Mutations in a minibinder against a Flavobacterium DNA polymerase V subunit

An exposed β-strand edge poses a double chemical problem: a binder must satisfy its backbone hydrogen bonds while also fitting the nonpolar and charged side chains around it. The site considered here, on the autoproteolytic subunit of the translesion error-prone DNA polymerase V from Flavobacterium, was of this kind. All structures were modelled, and every effect on binding came from a calculation on the interface rather than from a measurement.

Target sequence, possibly a single domain of the protein: MDIPFFPDGVSAGFPSPADDYCEQTISLDTEVFGNAPFTKFCVRVTGTSMKDAGIDHGDIVVVDKGIEPADHDIAVCVLNGEFTLKRLKVEKDSLWLLPENNQFKPIPIPKDADFEVWGIVTHTLKYHRKRK

Starting minibinder, 76 residues: MSLRELVEEARRLLPELPREPPPGRDRLEIYFYDPERAAESGGRLVFLGLEPNYYPVSREAMEVMRRILEASVRAR

In the starting model, the binder's first strand paired with the backbone of target Cys42, Arg44 and Thr46, and its third helix lay across target Phe41, Phe83 and Trp118. At each step, a script applied several mutations to the working design, meaning the best binder so far, and the variant was compared with it.

Step 1. P21V, L28N, V57L and R66P were together computed to be strongly unfavorable and were discarded. The variant could not be placed reliably on the target. Binder Leu28 had rested against target Val43, Val45, Phe83, Thr84 and Leu85, while Arg66 had formed salt bridges with target Asp114 and Glu116. An amide in that largely nonpolar patch and a proline within a helix were both plausible liabilities.

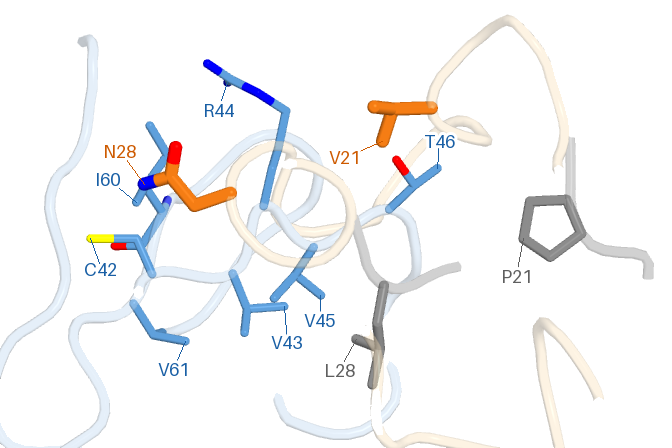
L28N and P21V overlaid on the earlier pose near target Val43, Val45 and Thr46, with old side chains gray, new ones orange and target residues blue. These views use one predicted model apiece and draw its polar contacts as dashes; the text counts only contacts that most of the models share.

Step 2. D26W, Y31F, F47W and R66K were predicted to be highly deleterious, so the starting design stayed. No dependable model of the complex emerged. In the loop before the first strand, binder Asp26 had hydrogen-bonded to target Ser49 and the backbone of target Thr48. A bulky indole probably could not take over that role, although its effect was not isolated.

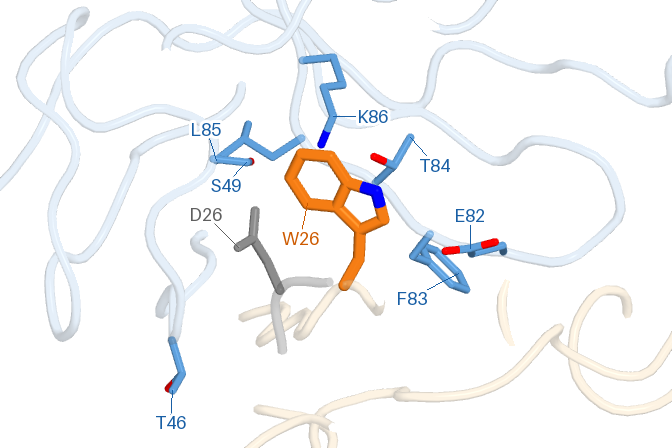
D26W overlaid on the earlier pose near target Thr46, Ser49 and Lys86.

Step 3. F32I, Y33Q and F47Y were computed to be very unfavorable and were dropped. Binder Phe32, in the first strand, had packed against target Trp118, whereas isoleucine only grazed target Phe41. Binder Gln33 remained peripheral, and Tyr47 preserved the contacts with target Phe33 and Cys42. Lost aromatic packing at position 32 offered one explanation.

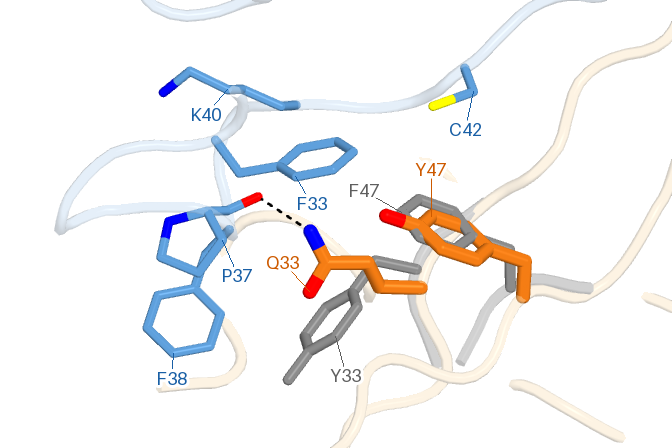
F47Y and Y33Q with target Phe33, Pro37, Phe38 and Cys42.

Step 4. L17K, Y31F, V73S and A75P were predicted to be beneficial and entered the working design. Binder Ser73 exchanged valine's packing against target Thr39, Phe41 and Lys65 for a hydrogen bond to that lysine. Just beyond the helix, Pro75 gained contact with target Phe38. Binder Phe31 engaged target Cys42 as tyrosine had, and position 17 still had no steady partner. The hydroxyl and the proline ring may have suited this edge of the site, but neither was tested alone.

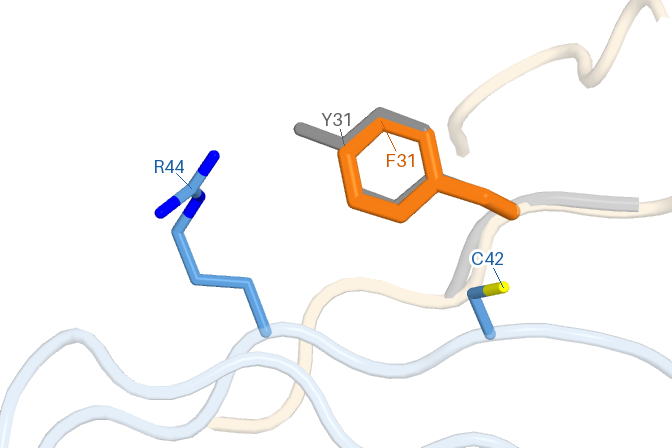
Y31F beside target Cys42 and Arg44.

Step 5. P23G, E29D, I30L and F31I were rejected, their computed effect being strongly unfavorable. Backbone pairing with target Cys42 and Arg44 survived. However, binder residue 30 shifted from target Phe41 to Val43 while keeping target Phe83, and Gly23 gave up a glancing contact with target Phe104. Strand pairing alone thus appeared insufficient, though these modest changes did not clearly explain so large a penalty.

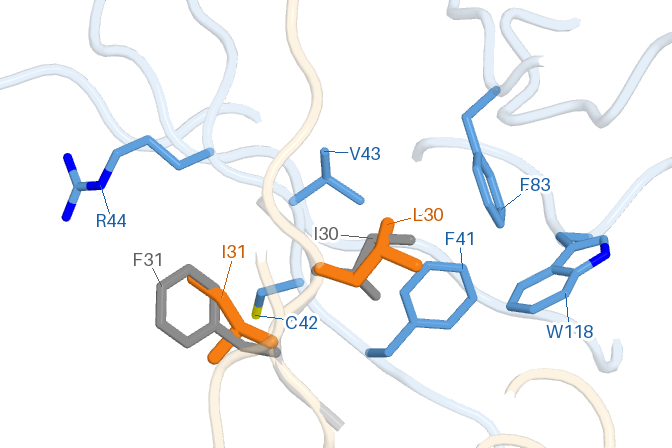
I30L and F31I among target Phe41, Cys42, Val43 and Phe83.

Step 6. L45N, P52V and L69Y were computed to be favorable and were carried forward. On the third helix, Tyr69 kept leucine's contacts with target Lys65 and Trp118, lost target Phe41, and added a hydrogen bond to the Trp118 backbone. Binder Asn45 left target Phe33 but hydrogen-bonded to target Asp29, and Val52 met target Phe83 as proline had. The added polar bonds may have outweighed the lost packing.

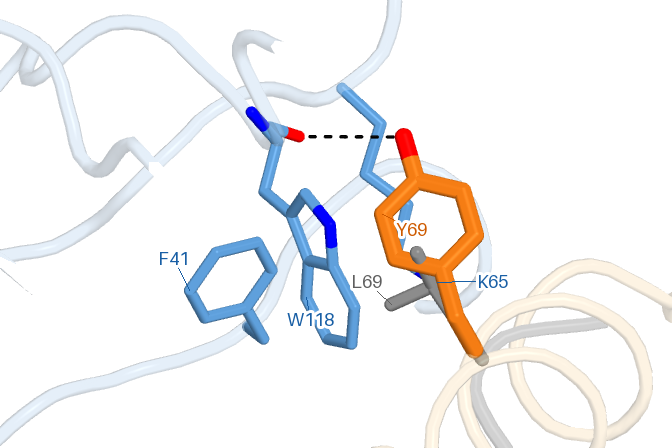
L69Y with target Phe41, Lys65 and Trp118.

Step 7. For G24R, E29F, P56G and P75V, the prediction was markedly deleterious, and none was kept. Binder Arg24 reached target Gln103 and Phe104, and Val75 still met target Phe38, but Gly56 largely withdrew from target Gly81. Binder Phe29 retained backbone pairing with target Arg44. Removing a negative charge beside that arginine may have been costly, although no salt bridge had been evident.

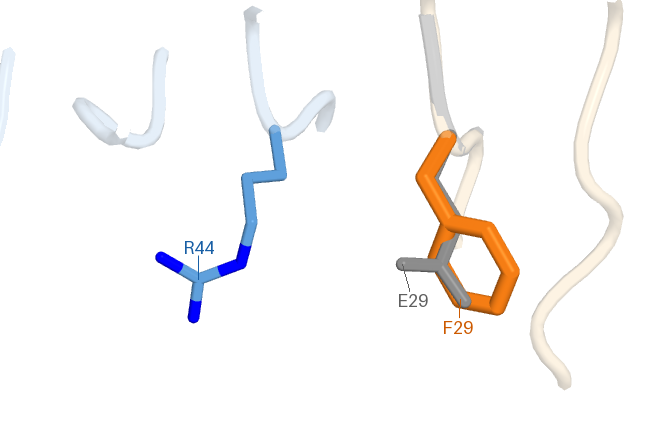
E29F beside target Arg44.

Step 8. G24Y, F31V, S73V and P75M were computed to be highly unfavorable and were set aside. The binding geometry became too uncertain to assign new contacts. The mutations removed the binder's ring against target Cys42, its hydroxyl at target Lys65 and its proline against target Phe38, while enlarging a loop glycine. Any of these could have mattered.

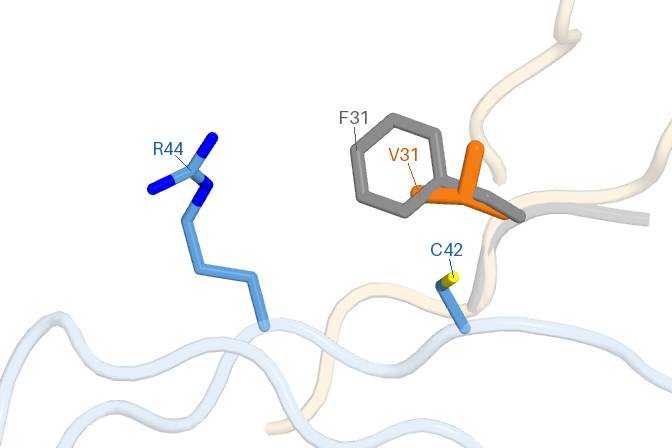
F31V near target Cys42 and Arg44.

Step 9. P23Q, L28D, F32L and Y33K were predicted to be severely deleterious, leaving the working design unchanged. The variant had no credible bound arrangement. Binder Pro23, Phe32 and Tyr33 had rested against target Phe104, Trp118 and the Pro37–Phe38 pair, respectively. Besides altering that packing, the set put a carboxylate at position 28, where burial against target Val43, Val45 and Phe83 would probably be expensive.

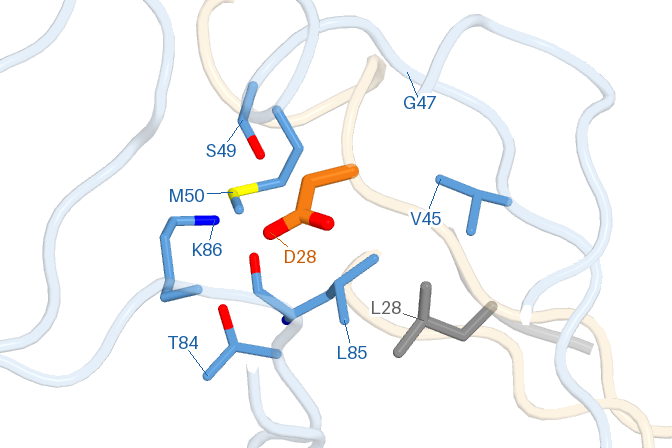
L28D overlaid on the earlier pose near target Val45, Thr84 and Leu85.

Step 10. G24F, R25K, E29W and Y54K had a strongly unfavorable computed effect and were not retained. Binder Arg25 had formed a salt bridge with target Glu82, which lysine failed to reproduce despite its matching charge. Binder Phe24 found target His57, Trp29 kept backbone pairing with target Arg44, and Lys54 made only faint contacts. Because binder Pro23 and Asp26 also lost packing, the loop may have been displaced.

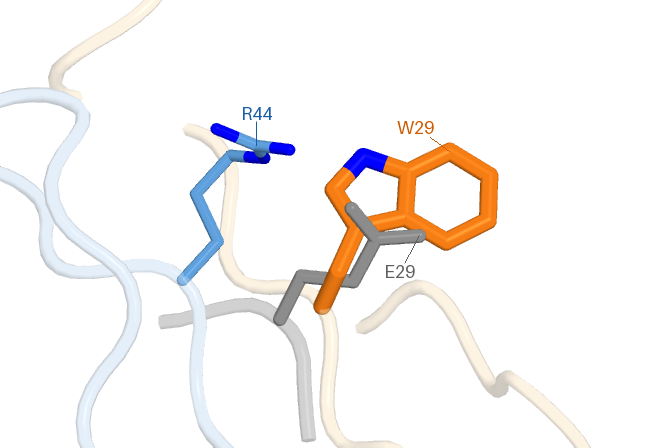
E29W next to target Arg44.

Step 11. F47L, V52I, Y69K and S73A were predicted to be very deleterious and were discarded. Binder Lys69 gained a salt bridge with target Glu116 but lacked tyrosine's bond to the target Trp118 backbone. Binder Ala73 lost the hydrogen bond to target Lys65, and Leu47 no longer reached target Phe33, while Ile52 stayed on target Phe83. The new charge pairing apparently did not compensate for these losses.

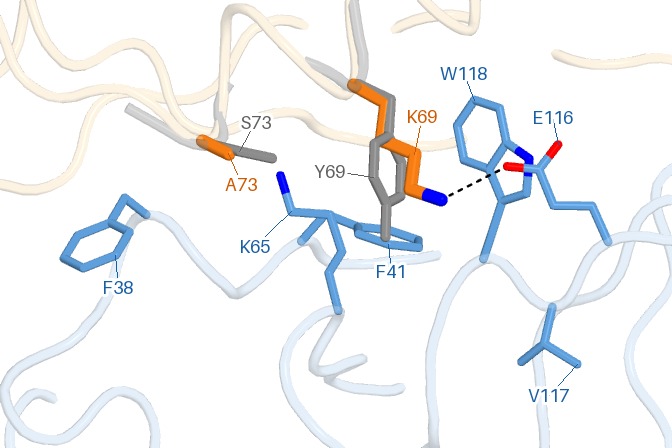
Y69K and S73A with target Phe38, Lys65, Glu116 and Trp118.

Step 12. L3V, N45Y, Y54W and Y55G were computed to be favorable, yielding a new working design. In its loop, binder Tyr45 gave up the hydrogen bond to target Asp29 but packed against target Asp29, Phe33 and Pro37, and binder Phe47 also gained target Pro37. Binder Gly55 formed a backbone hydrogen bond with target Glu82, whereas Trp54 stayed marginal and Val3 had no lasting contact. Aromatic coverage and a more pliable loop were both possible contributors.

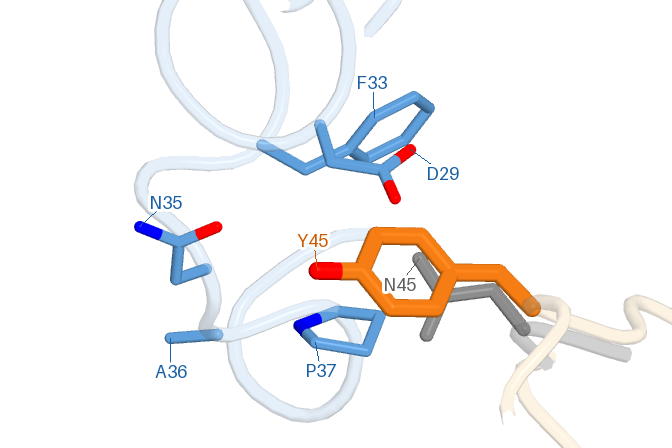
N45Y among target Asp29, Phe33 and Pro37.

Step 13. D26L, E29I, F31L and Y69L were dropped after a strongly deleterious prediction. Binder Asp26 had hydrogen-bonded to target Thr48 and Ser49 and formed a salt bridge with target Lys86; leucine offered only packing against target Leu85. Binder Leu69 regained target Phe41 but lost the bond to the target Trp118 backbone. Since positions 29 and 31 kept their strand pairing, the missing polar interactions seemed the likelier cause.

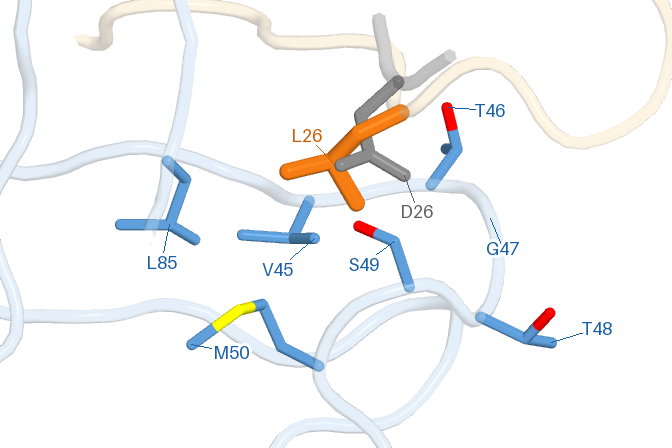
D26L near target Gly47, Thr48, Ser49 and Leu85.

Step 14. L28T, R66Y and Y69F were computed to be markedly unfavorable and were not adopted. Binder Thr28 only brushed target Arg44 and Thr46, probably being too short for the patch that leucine had covered. Binder Tyr66 replaced the salt bridge to target Glu116 with a hydrogen bond and packing, and Phe69 lacked the hydroxyl to engage the target Trp118 backbone.

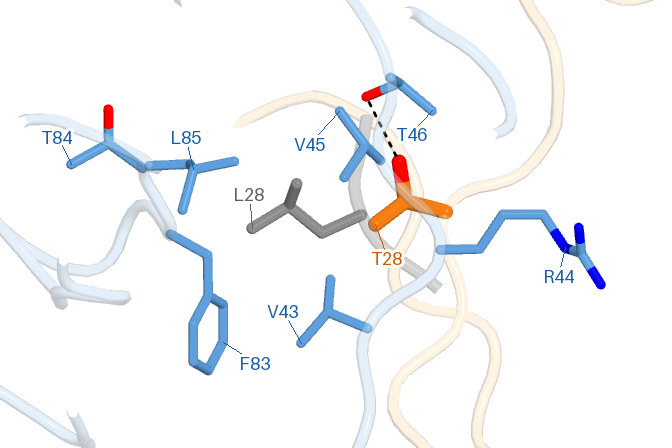
L28T with target Val43, Val45, Phe83 and Thr84.

Step 15. R19L, R27Q, L28Y and S72F were predicted to be highly deleterious, and the working design stood. Binder Tyr28 kept leucine's contacts and even hydrogen-bonded to the target Leu85 backbone. However, Gln27 retained only backbone pairing with target Thr46, and Phe72 traded a hydrogen bond to target Lys65 for packing. Binder position 19 remained uninvolved. Binder Asp26 and Pro75 lost their interactions with target Lys86 and Phe38, respectively, suggesting that the larger rings disturbed their neighbors.

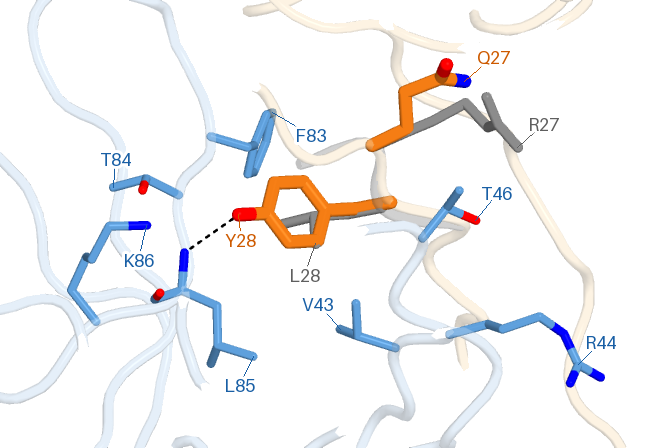
L28Y and R27Q near target Val43, Thr46, Phe83 and Leu85.

Step 16. R25A, F31Y, Y69F and S73V, computed to be very unfavorable, were rejected. Binder Ala25 forfeited the salt bridge with target Glu82. Binder Phe69 and Val73 picked up target Phe41 and Thr39 but lost their respective hydrogen bonds to target Trp118 and Lys65. Binder Tyr31 still engaged target Cys42. Nonpolar contact again seemed a poor substitute for specific polar bonds.

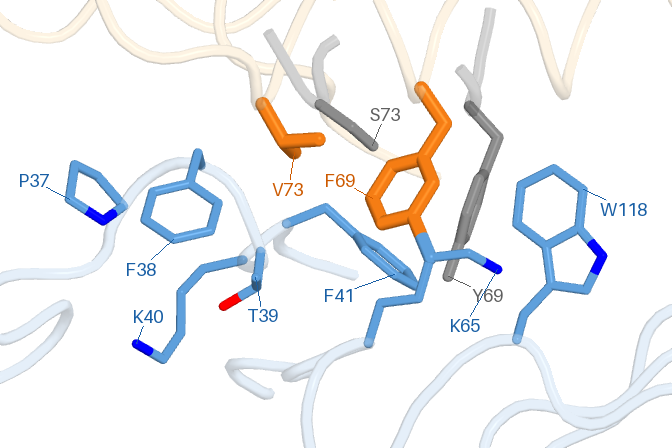
Y69F and S73V with target Thr39, Phe41, Lys65 and Trp118.

Step 17. L28V, F31L, Y33L and Y45W were predicted to be strongly deleterious and were not kept. Binder Val28 held only target Val43, losing target Val45, Phe83 and Thr84, and Leu33 lost target Phe38. Binder Leu31 and Trp45 preserved their predecessors' contacts. Shortened side chains along the strand plausibly cost more than a new salt bridge between binder Glu29 and target Arg44 returned.

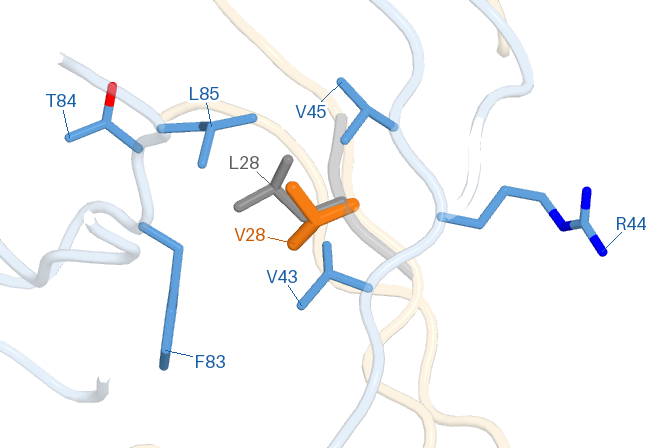
L28V among target Val43, Val45, Phe83 and Thr84.

The best design overall came from step 12 and was computed to be far more favorable than the start. It carried L3V, L17K, Y31F, L45Y, P52V, Y54W, Y55G, L69Y, V73S and A75P.

Final sequence: MSVRELVEEARRLLPEKPREPPPGRDRLEIFFYDPERAAESGGRYVFLGLEVNWGPVSREAMEVMRRIYEASSRPR

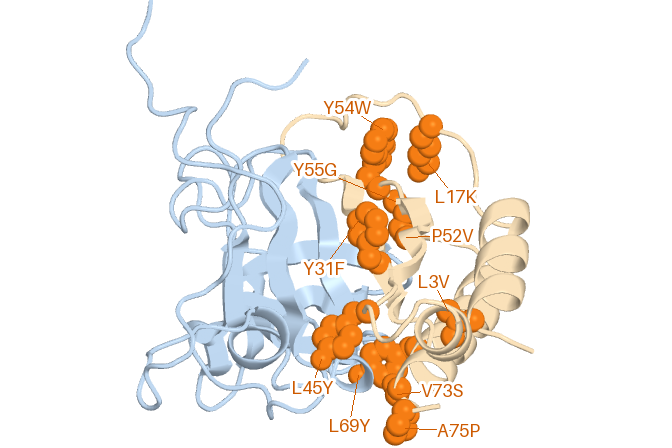
The final complex, with the target pale blue, the binder pale orange and side chains that differ from the start as orange spheres.

Because mutations always came in groups, preferences at single positions remained inferences. The predictions favored a binder strand paired with target Cys42, Arg44 and Thr46, with Leu28 and Ile30 covering the nonpolar surface around target Val43 and Phe83, followed by aromatic residues at 31 to 33. Further packing came from binder Tyr45 and Phe47 against target Phe33 and Pro37, from Val52, Met62 and Met65 against target Phe83, and from Pro75 against target Phe38.

Around this core, the predictions favored matched polar groups: binder Arg25 for target Glu82, Asp26 for target Thr48, Ser49 and Lys86, Arg66 for target Glu116, Tyr69 for the target Trp118 backbone, and serines at 72 and 73 for target Lys65. Binder Gly55 and Val57 added backbone bonds to target Glu82 and Gly81. The changes to avoid, on this computed evidence, were smaller, polar or bulkier replacements for binder Leu28, substitution of Glu29, aliphatic residues at 31, large side chains at 24, and the exchange of these polar groups for nonpolar bulk.